Design review of a minibinder against TonB

The binder covers a strand of TonB from Yersiniaceae, the loop that follows it, and a neighboring loop from earlier in the chain. This surface mixes basic side chains, nonpolar patches and backbone groups available for hydrogen bonding.

Target sequence: MFKPLMLSIALALCACTASNAPQGPKPKPISRLNPNYPVYAVDNKIEGYVKLRYDVGADGKVSEVRILDAQPRGLFEDKVIAAMAQWRFEKNQPYKDVDMTVRFKMASAEML

Starting binder, 85 residues: DELEEKYYKIFLKAFKIFLKDAQRSDDEEEIIKKTKEYLKKKGLYSKKILKFLRFLVKEFVGEGFQALPDGQKEVYFKIFLKVLQ

Structure prediction before any mutation:
């Protein structure tokens, strides 16, 4: 009788923990350079975005980048990846699955 | 004219300070602190300038994270000039 009761309690606790296990806090940026706008895109007034998800390792560097969407394709991704290679965060605060959209937008004088 | 050129030099330095601090924080008050102090020393700080600095945070940090194209500084300078008027 005690074996089934112990298993039921353990399963309930594991299920709750596994489905909602939080990470520690997001690391604070030390240097998070904005990507450069490609010269071709500036010259041709092409706007767009890159949607991505990235991980930060314990060494304070971006450890993995996953491109989720990019419009137009093939124009902006390399600039985003090049900037992210230079990013630095506080160490010993690893974090997975930071969502980000990087915008390639030309400002308008009408914005204010 | 000479006044606009003076304001452009001040703006360029202010914007450089802003971008550098935006690279190392997501906290608005922390990001604008040094830029605000610089503009106070130049006699240009006002409630309108504070609104402009908060606008820049919305443009470049968090959901506004964006590339900085060459030539786009001049658009933000035009906005800065309007805020000073």
């Amino acid at each position: 009788m005690f074996k089934p009761l112990m298993l039921s309690i353990a399963l309930a606790l594991c299920a709750c923990t596994a489905s909602n296990a939080p990470q520690g806090p997001k690391p604070k940026p030390i240097s998070r350079l904005n990507p450069n706008y490609p010269v071709y895109a500036v010259d041709n007034k092409i706007e767009g975005y890159v949607k991505l998800r990235y991980d930060v390792g314990a060494d304070g560097k971006v450890s993995e980048v996953r491109i989720l969407d990019a419009q137009p394709r093939g124009l902006f991704e390399d600039k985003v990846i090049a900037a992210m290679a230079q990013w630095r965060f506080e160490k010993n605060q690893p974090y997975k699955d930071v969502d980000m959209t990087v915008r390639f937008k030309m400002a308008s004088a009408e914005m204010l | 004219d000479e006044l606009e050129e003076k304001y452009y030099k001040i703006f360029l330095k202010a914007f450089k300070i802003f971008l550098k601090d935006a690279q190392r924080s997501d906290d608005e008050e922390e990001i604008i602190k040094k830029t605000k102090e610089y503009l106070k020393k130049k006699g240009l700080y006002s409630k309108k300038i504070l609104k402009f600095l908060r606008f820049l945070v919305k443009e470049f940090v968090g959901e506004g994270f964006q590339a900085l194209p060459d030539g786009q500084k001049e658009v933000y300078f035009k906005i800065f000039l309007k805020v000073l008027q």

At the start, the end of the binder's first helix and the adjoining loop gather around target R32. The loop between its third and fourth helices runs along the target strand at R103, and its fourth helix meets target M106 and A107. All structures and binding effects here come from computation, not measurement. Each design is made from and compared with the parent sequence, meaning the best design so far.

Design 1. Taken on its own, V75Y is predicted to disfavor binding. In the fourth helix, valine rests against target A107, and tyrosine reaches target S108 as well. However, hydrogen bonds from binder E63 to target R103 and from binder Q72 to target A107 disappear, suggesting that the larger ring unsettles the fit.

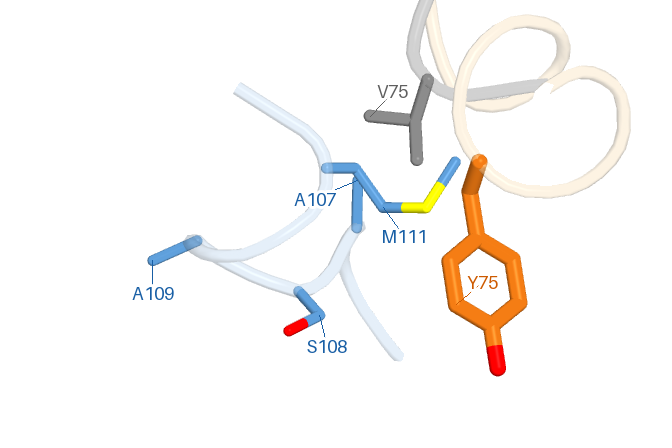
V75Y beside target A107, S108 and M111, with the old side chain gray, the new one orange and target residues blue. Throughout, dashed lines are the polar contacts of just the one model drawn; the text counts only contacts that most of the models share.

Design 2. Next to the parent sequence, the A22N+D26N+F65L variant is predicted to bind worse. Binder position 22 loses its backbone hydrogen bond to target R32, and position 26 trades its salt bridge with that arginine for a hydrogen bond. The leucine gains a backbone bond to target T101 but no longer covers target P35 and V102. Lost charge pairing and reduced packing could both contribute.

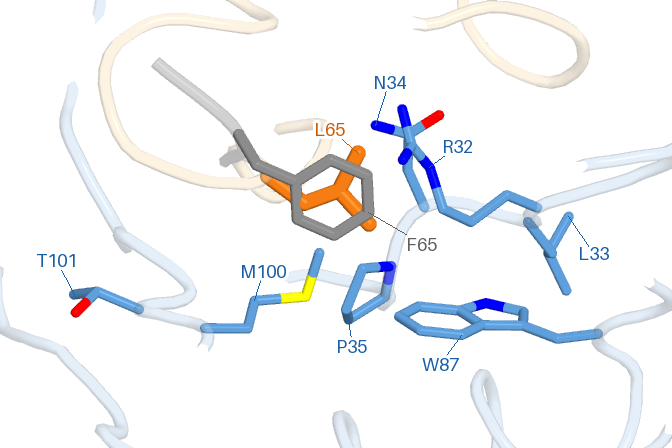
F65L among target R32, N34, P35, W87 and M100.

Design 3. For the binder carrying R24Y+E59D+A67Y, modelled association is strongly disfavored relative to the parent sequence. Beforehand, binder R24 lies against target I30, E59 grazes target K105, and A67 fits against target Y37 and F104. The variant cannot be placed reliably, so there are no new contacts to interpret.

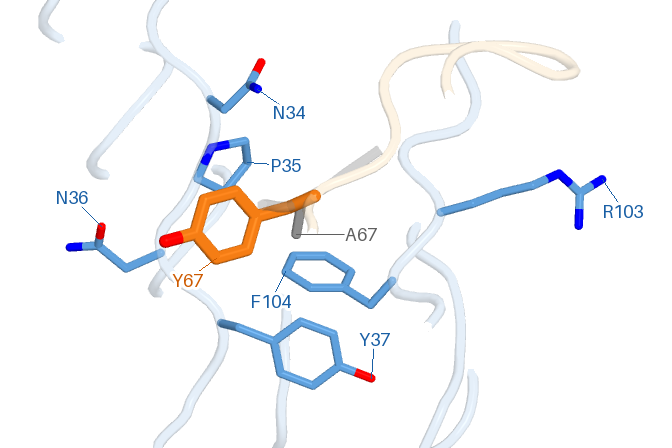
A67Y near target P35, Y37, R103 and F104.

Design 4. Taken together, E59R+E63Q+Q72F appears binding-neutral in the prediction. The arginine picks up target M111, and the backbone bond at binder position 63 moves from target R103 to T101. Position 72 lets go of target M106 and A107, and binder Y76 also leaves A107. Gains and losses may cancel, and the parent sequence stays.

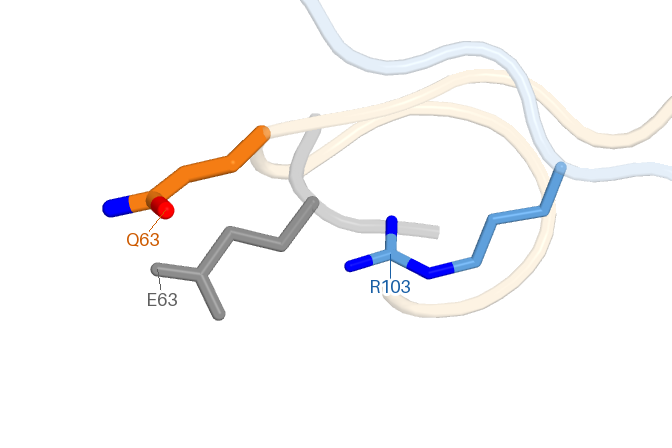
E63Q beside target R103.

Design 5. Next to the parent sequence, the R24Y variant is expected to bind far worse. The first-helix arginine leans on target I30, whereas the tyrosine variant has no dependable bound arrangement, leaving the structural cause unclear. This edit could suffice to explain design 3, though that does not clear the other edits made there.

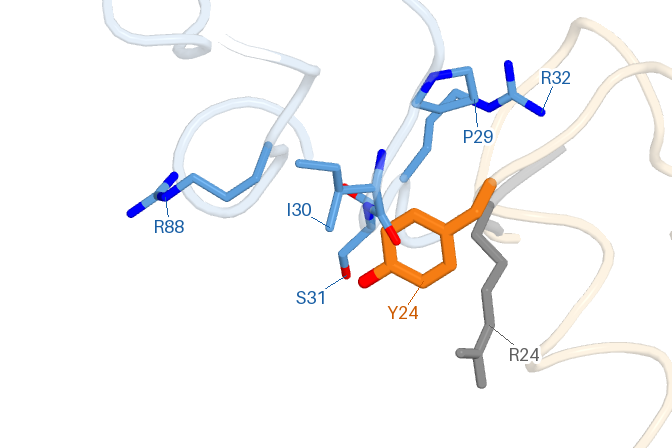
R24Y laid onto the earlier design's pose, near target P29, I30, S31 and R32.

Design 6. For the binder carrying F60L, computed association is disfavored relative to the parent sequence. Both side chains only brush target N34 from the third helix, so the contacts do not explain the decline.

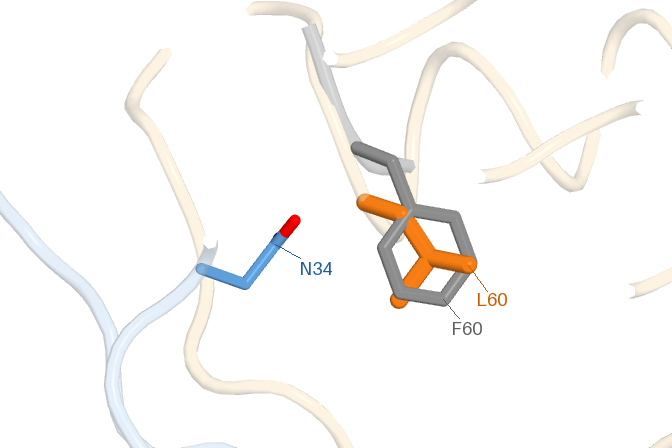
F60L beside target N34.

Design 7. As a set, Q23E+L68Y+Q72N is predicted to favor binding, and it is carried forward. Binder position 23 keeps its contacts with target R32 and L33. The tyrosine retains the backbone bond to target P35 and settles against target Y37, which binder P69 leaves. The shorter asparagine hydrogen bonds to the backbone of target K105 as well as A107. These additions may explain the gain, but no edit is isolated.

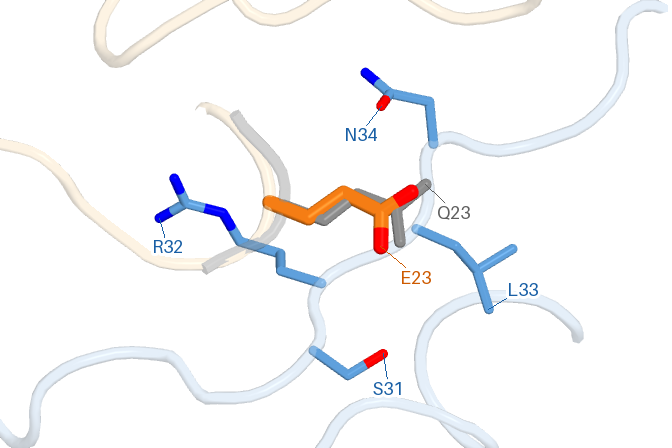
Q23E alongside target S31, R32, L33 and N34.

Design 8. Next to the parent sequence, the E63D variant is predicted to bind better, and the edit is kept. Aspartate preserves the charge and the backbone hydrogen bond to target R103. Nearby, binder Q66 meets target R103, A67 bonds to the backbone of target K105, and P69 returns to target Y37, while binder Y68 loses target P35 and Y37. The shorter side chain may help by letting the loop settle differently.

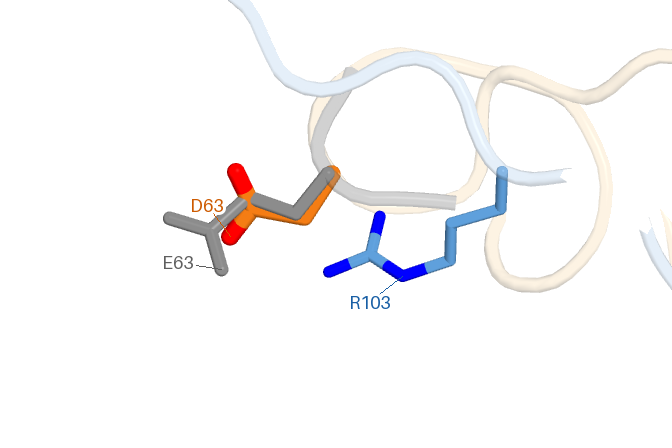
E63D beside target R103.

Design 9. For the binder carrying D21E+E23Q+F65Q, modelled association is strongly disfavored relative to the parent sequence. Binder position 21 has no lasting target contact, and position 23 keeps its partners. Glutamine at 65 holds the backbone bond to target R103 but gives up the ring's packing against target R32, N34, P35, W87, M100 and V102. That loss is a plausible cause, although the other edits may share in it.

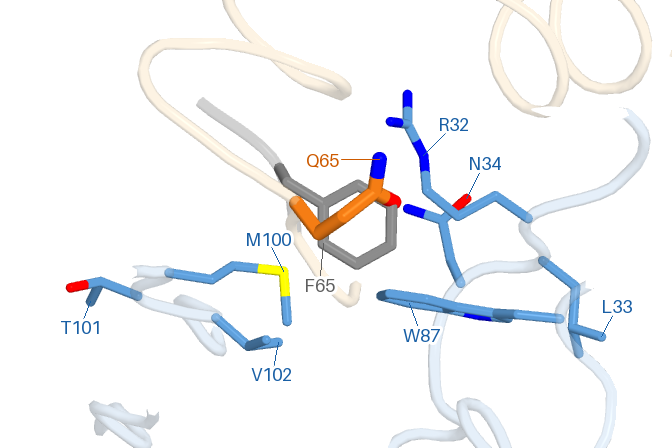
F65Q among target R32, N34, W87, M100 and V102.

Design 10. Taken on its own, A22L is computed to disfavor binding. The backbone bond to target R32 survives, but the bulkier first-helix side chain adds no packing. Binder E23 gains contact with target S31 while binder D63 and Q66 lose target R103, hinting at a shift that costs the central loop some grip.

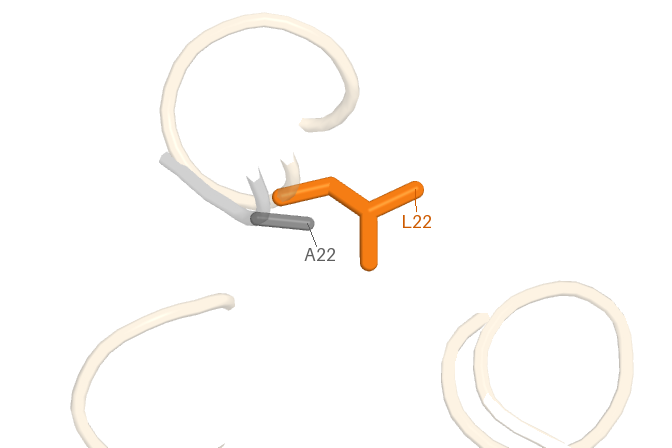
A22L, with no target residue close enough to be drawn.

Design 11. Next to the parent sequence, the P69F variant is expected to bind better, and the edit is carried forward. Both residues touch target Y37, V42 and M106, but an aromatic ring may fill this nonpolar patch more fully. Removing proline may also relax the loop: binder Y68 gains backbone bonds to target P35 and Y37, although binder A67 loses its bond to target K105.

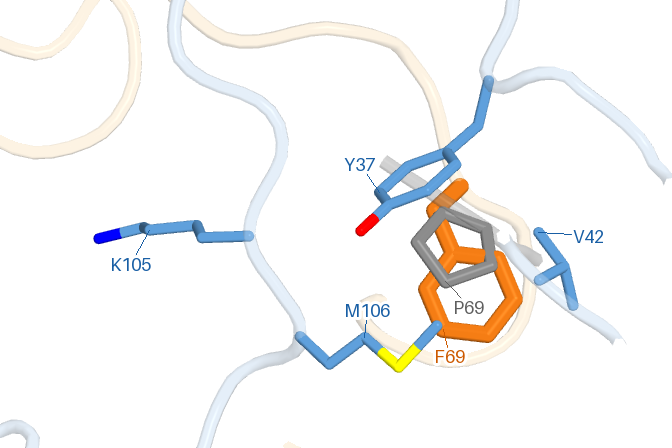
P69F near target Y37, V42, K105 and M106.

Design 12. For the binder carrying Q66M, predicted association is weaker than for the parent sequence. This loop position keeps its backbone bond to target N34, while its packing moves from target R103 to K105. A polar amide may suit these basic neighbors better, though the contacts give little firm explanation.

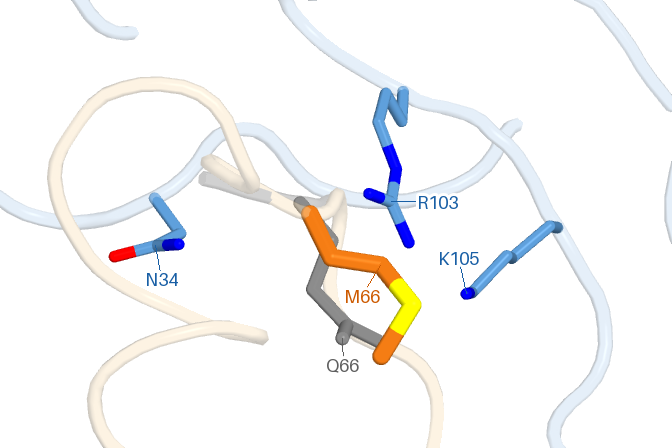
Q66M near target N34, R103 and K105.

Design 13. By itself, A67R is predicted to disfavor binding strongly. Alanine nestles against target P35, Y37 and F104 and pairs with the backbone of target R103. Arginine exchanges all of this for contact with target K105, and binder F65 also loses its backbone bond to target R103. The site probably has no room for a long, charged side chain.

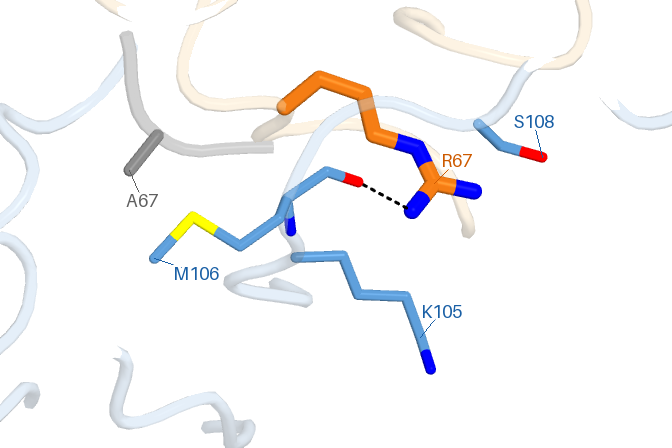
A67R with the old binder laid onto the new pose, near target K105, M106 and S108.

Design 14. Next to the parent sequence, the L50E+F65Q+Q66M variant is modelled to bind about equally well, and it is not adopted. Binder position 50 stays out of the interface. The glutamine keeps only target V102 from the ring's packing partners but adds a backbone bond to target T101, while the methionine spans target R103 and K105. Binder E59 switches its salt bridge from target K105 to R103. These changes may offset the missing ring, so the effect of Q66M seems to depend on context.

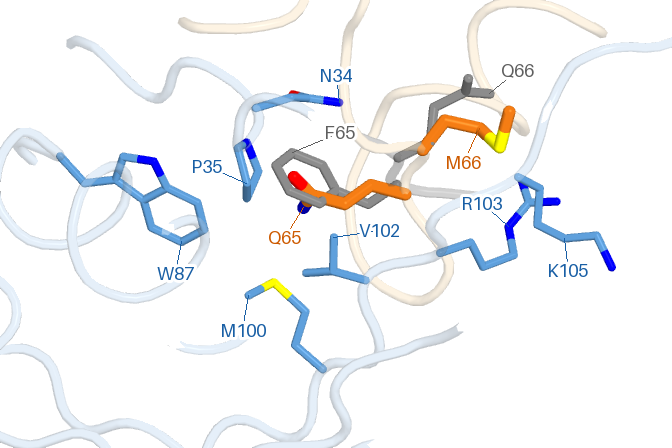
F65Q+Q66M among target N34, W87, V102, R103 and K105.

Design 15. For the binder carrying E23Q+L50E+F65Q, computed association is disfavored relative to the parent sequence. Contacts at binder positions 23 and 50 do not change. Glutamine at 65 touches target R32 and W87 and bonds to the backbone of target T101 and R103, but binder D63 and Q66 lose R103. The reduced packing seems to go uncompensated here.

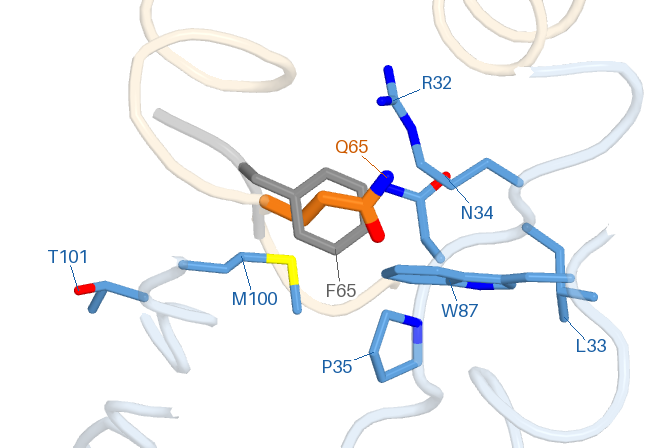
F65Q near target R32, P35, W87, M100 and T101.

Design 16. Taken on its own, K47E is predicted to disfavor binding. Neither third-helix side chain makes sustained target contact, and the only change, binder R24 meeting target I30, does not explain the result. The charge reversal may act within the binder.

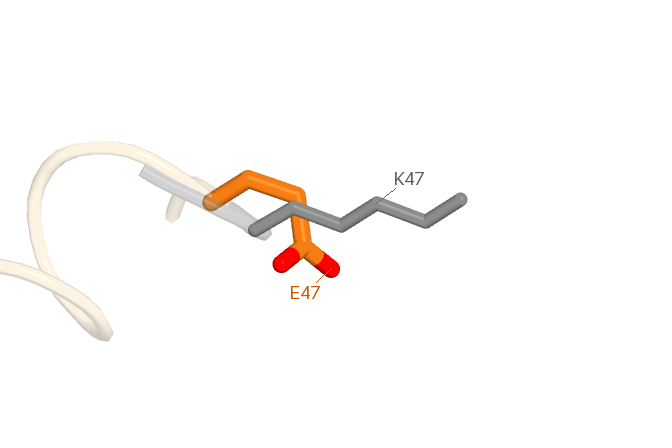
K47E, with no target residue near enough to be shown.

The best design overall is design 11, which carries Q23E+E63D+L68Y+P69F+Q72N. It is predicted to bind far better than the starting binder, with a confidently modelled interface.

Final sequence: DELEEKYYKIFLKAFKIFLKDAERSDDEEEIIKKTKEYLKKKGLYSKKILKFLRFLVKEFVGDGFQAYFDGNKEVYFKIFLKVLQ

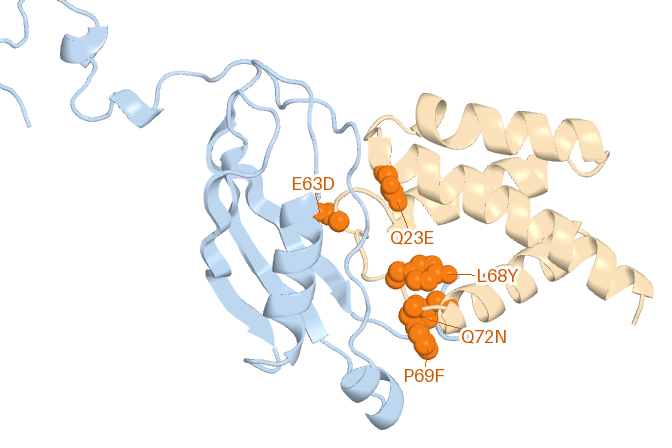
The whole final complex, with the target pale blue, the binder pale orange and side chains that differ from the start as orange spheres.

The predictions favor a binder whose central loop pairs with the backbone of target P35, Y37 and R103. In that loop they favor phenylalanine at 65 for the patch around target W87, a small alanine at 67, phenylalanine at 69 for target Y37, V42 and M106, and aspartate over glutamate at 63. On one flank, binder positions 22, 23 and 25 hold target R32 through backbone bonds, and acidic D26 pairs with its charge. On the other, binder N72 bonds to the backbone of target K105 and A107, though binder E23, Y68 and N72 are supported only as a group.

The predictions argue against arginine at binder position 67, tyrosine at 24 or 75, leucine at 22 or 60, glutamate at 47, and methionine alone at 66. Designs that replace binder F65 at best break even, so the predictions favor keeping that ring.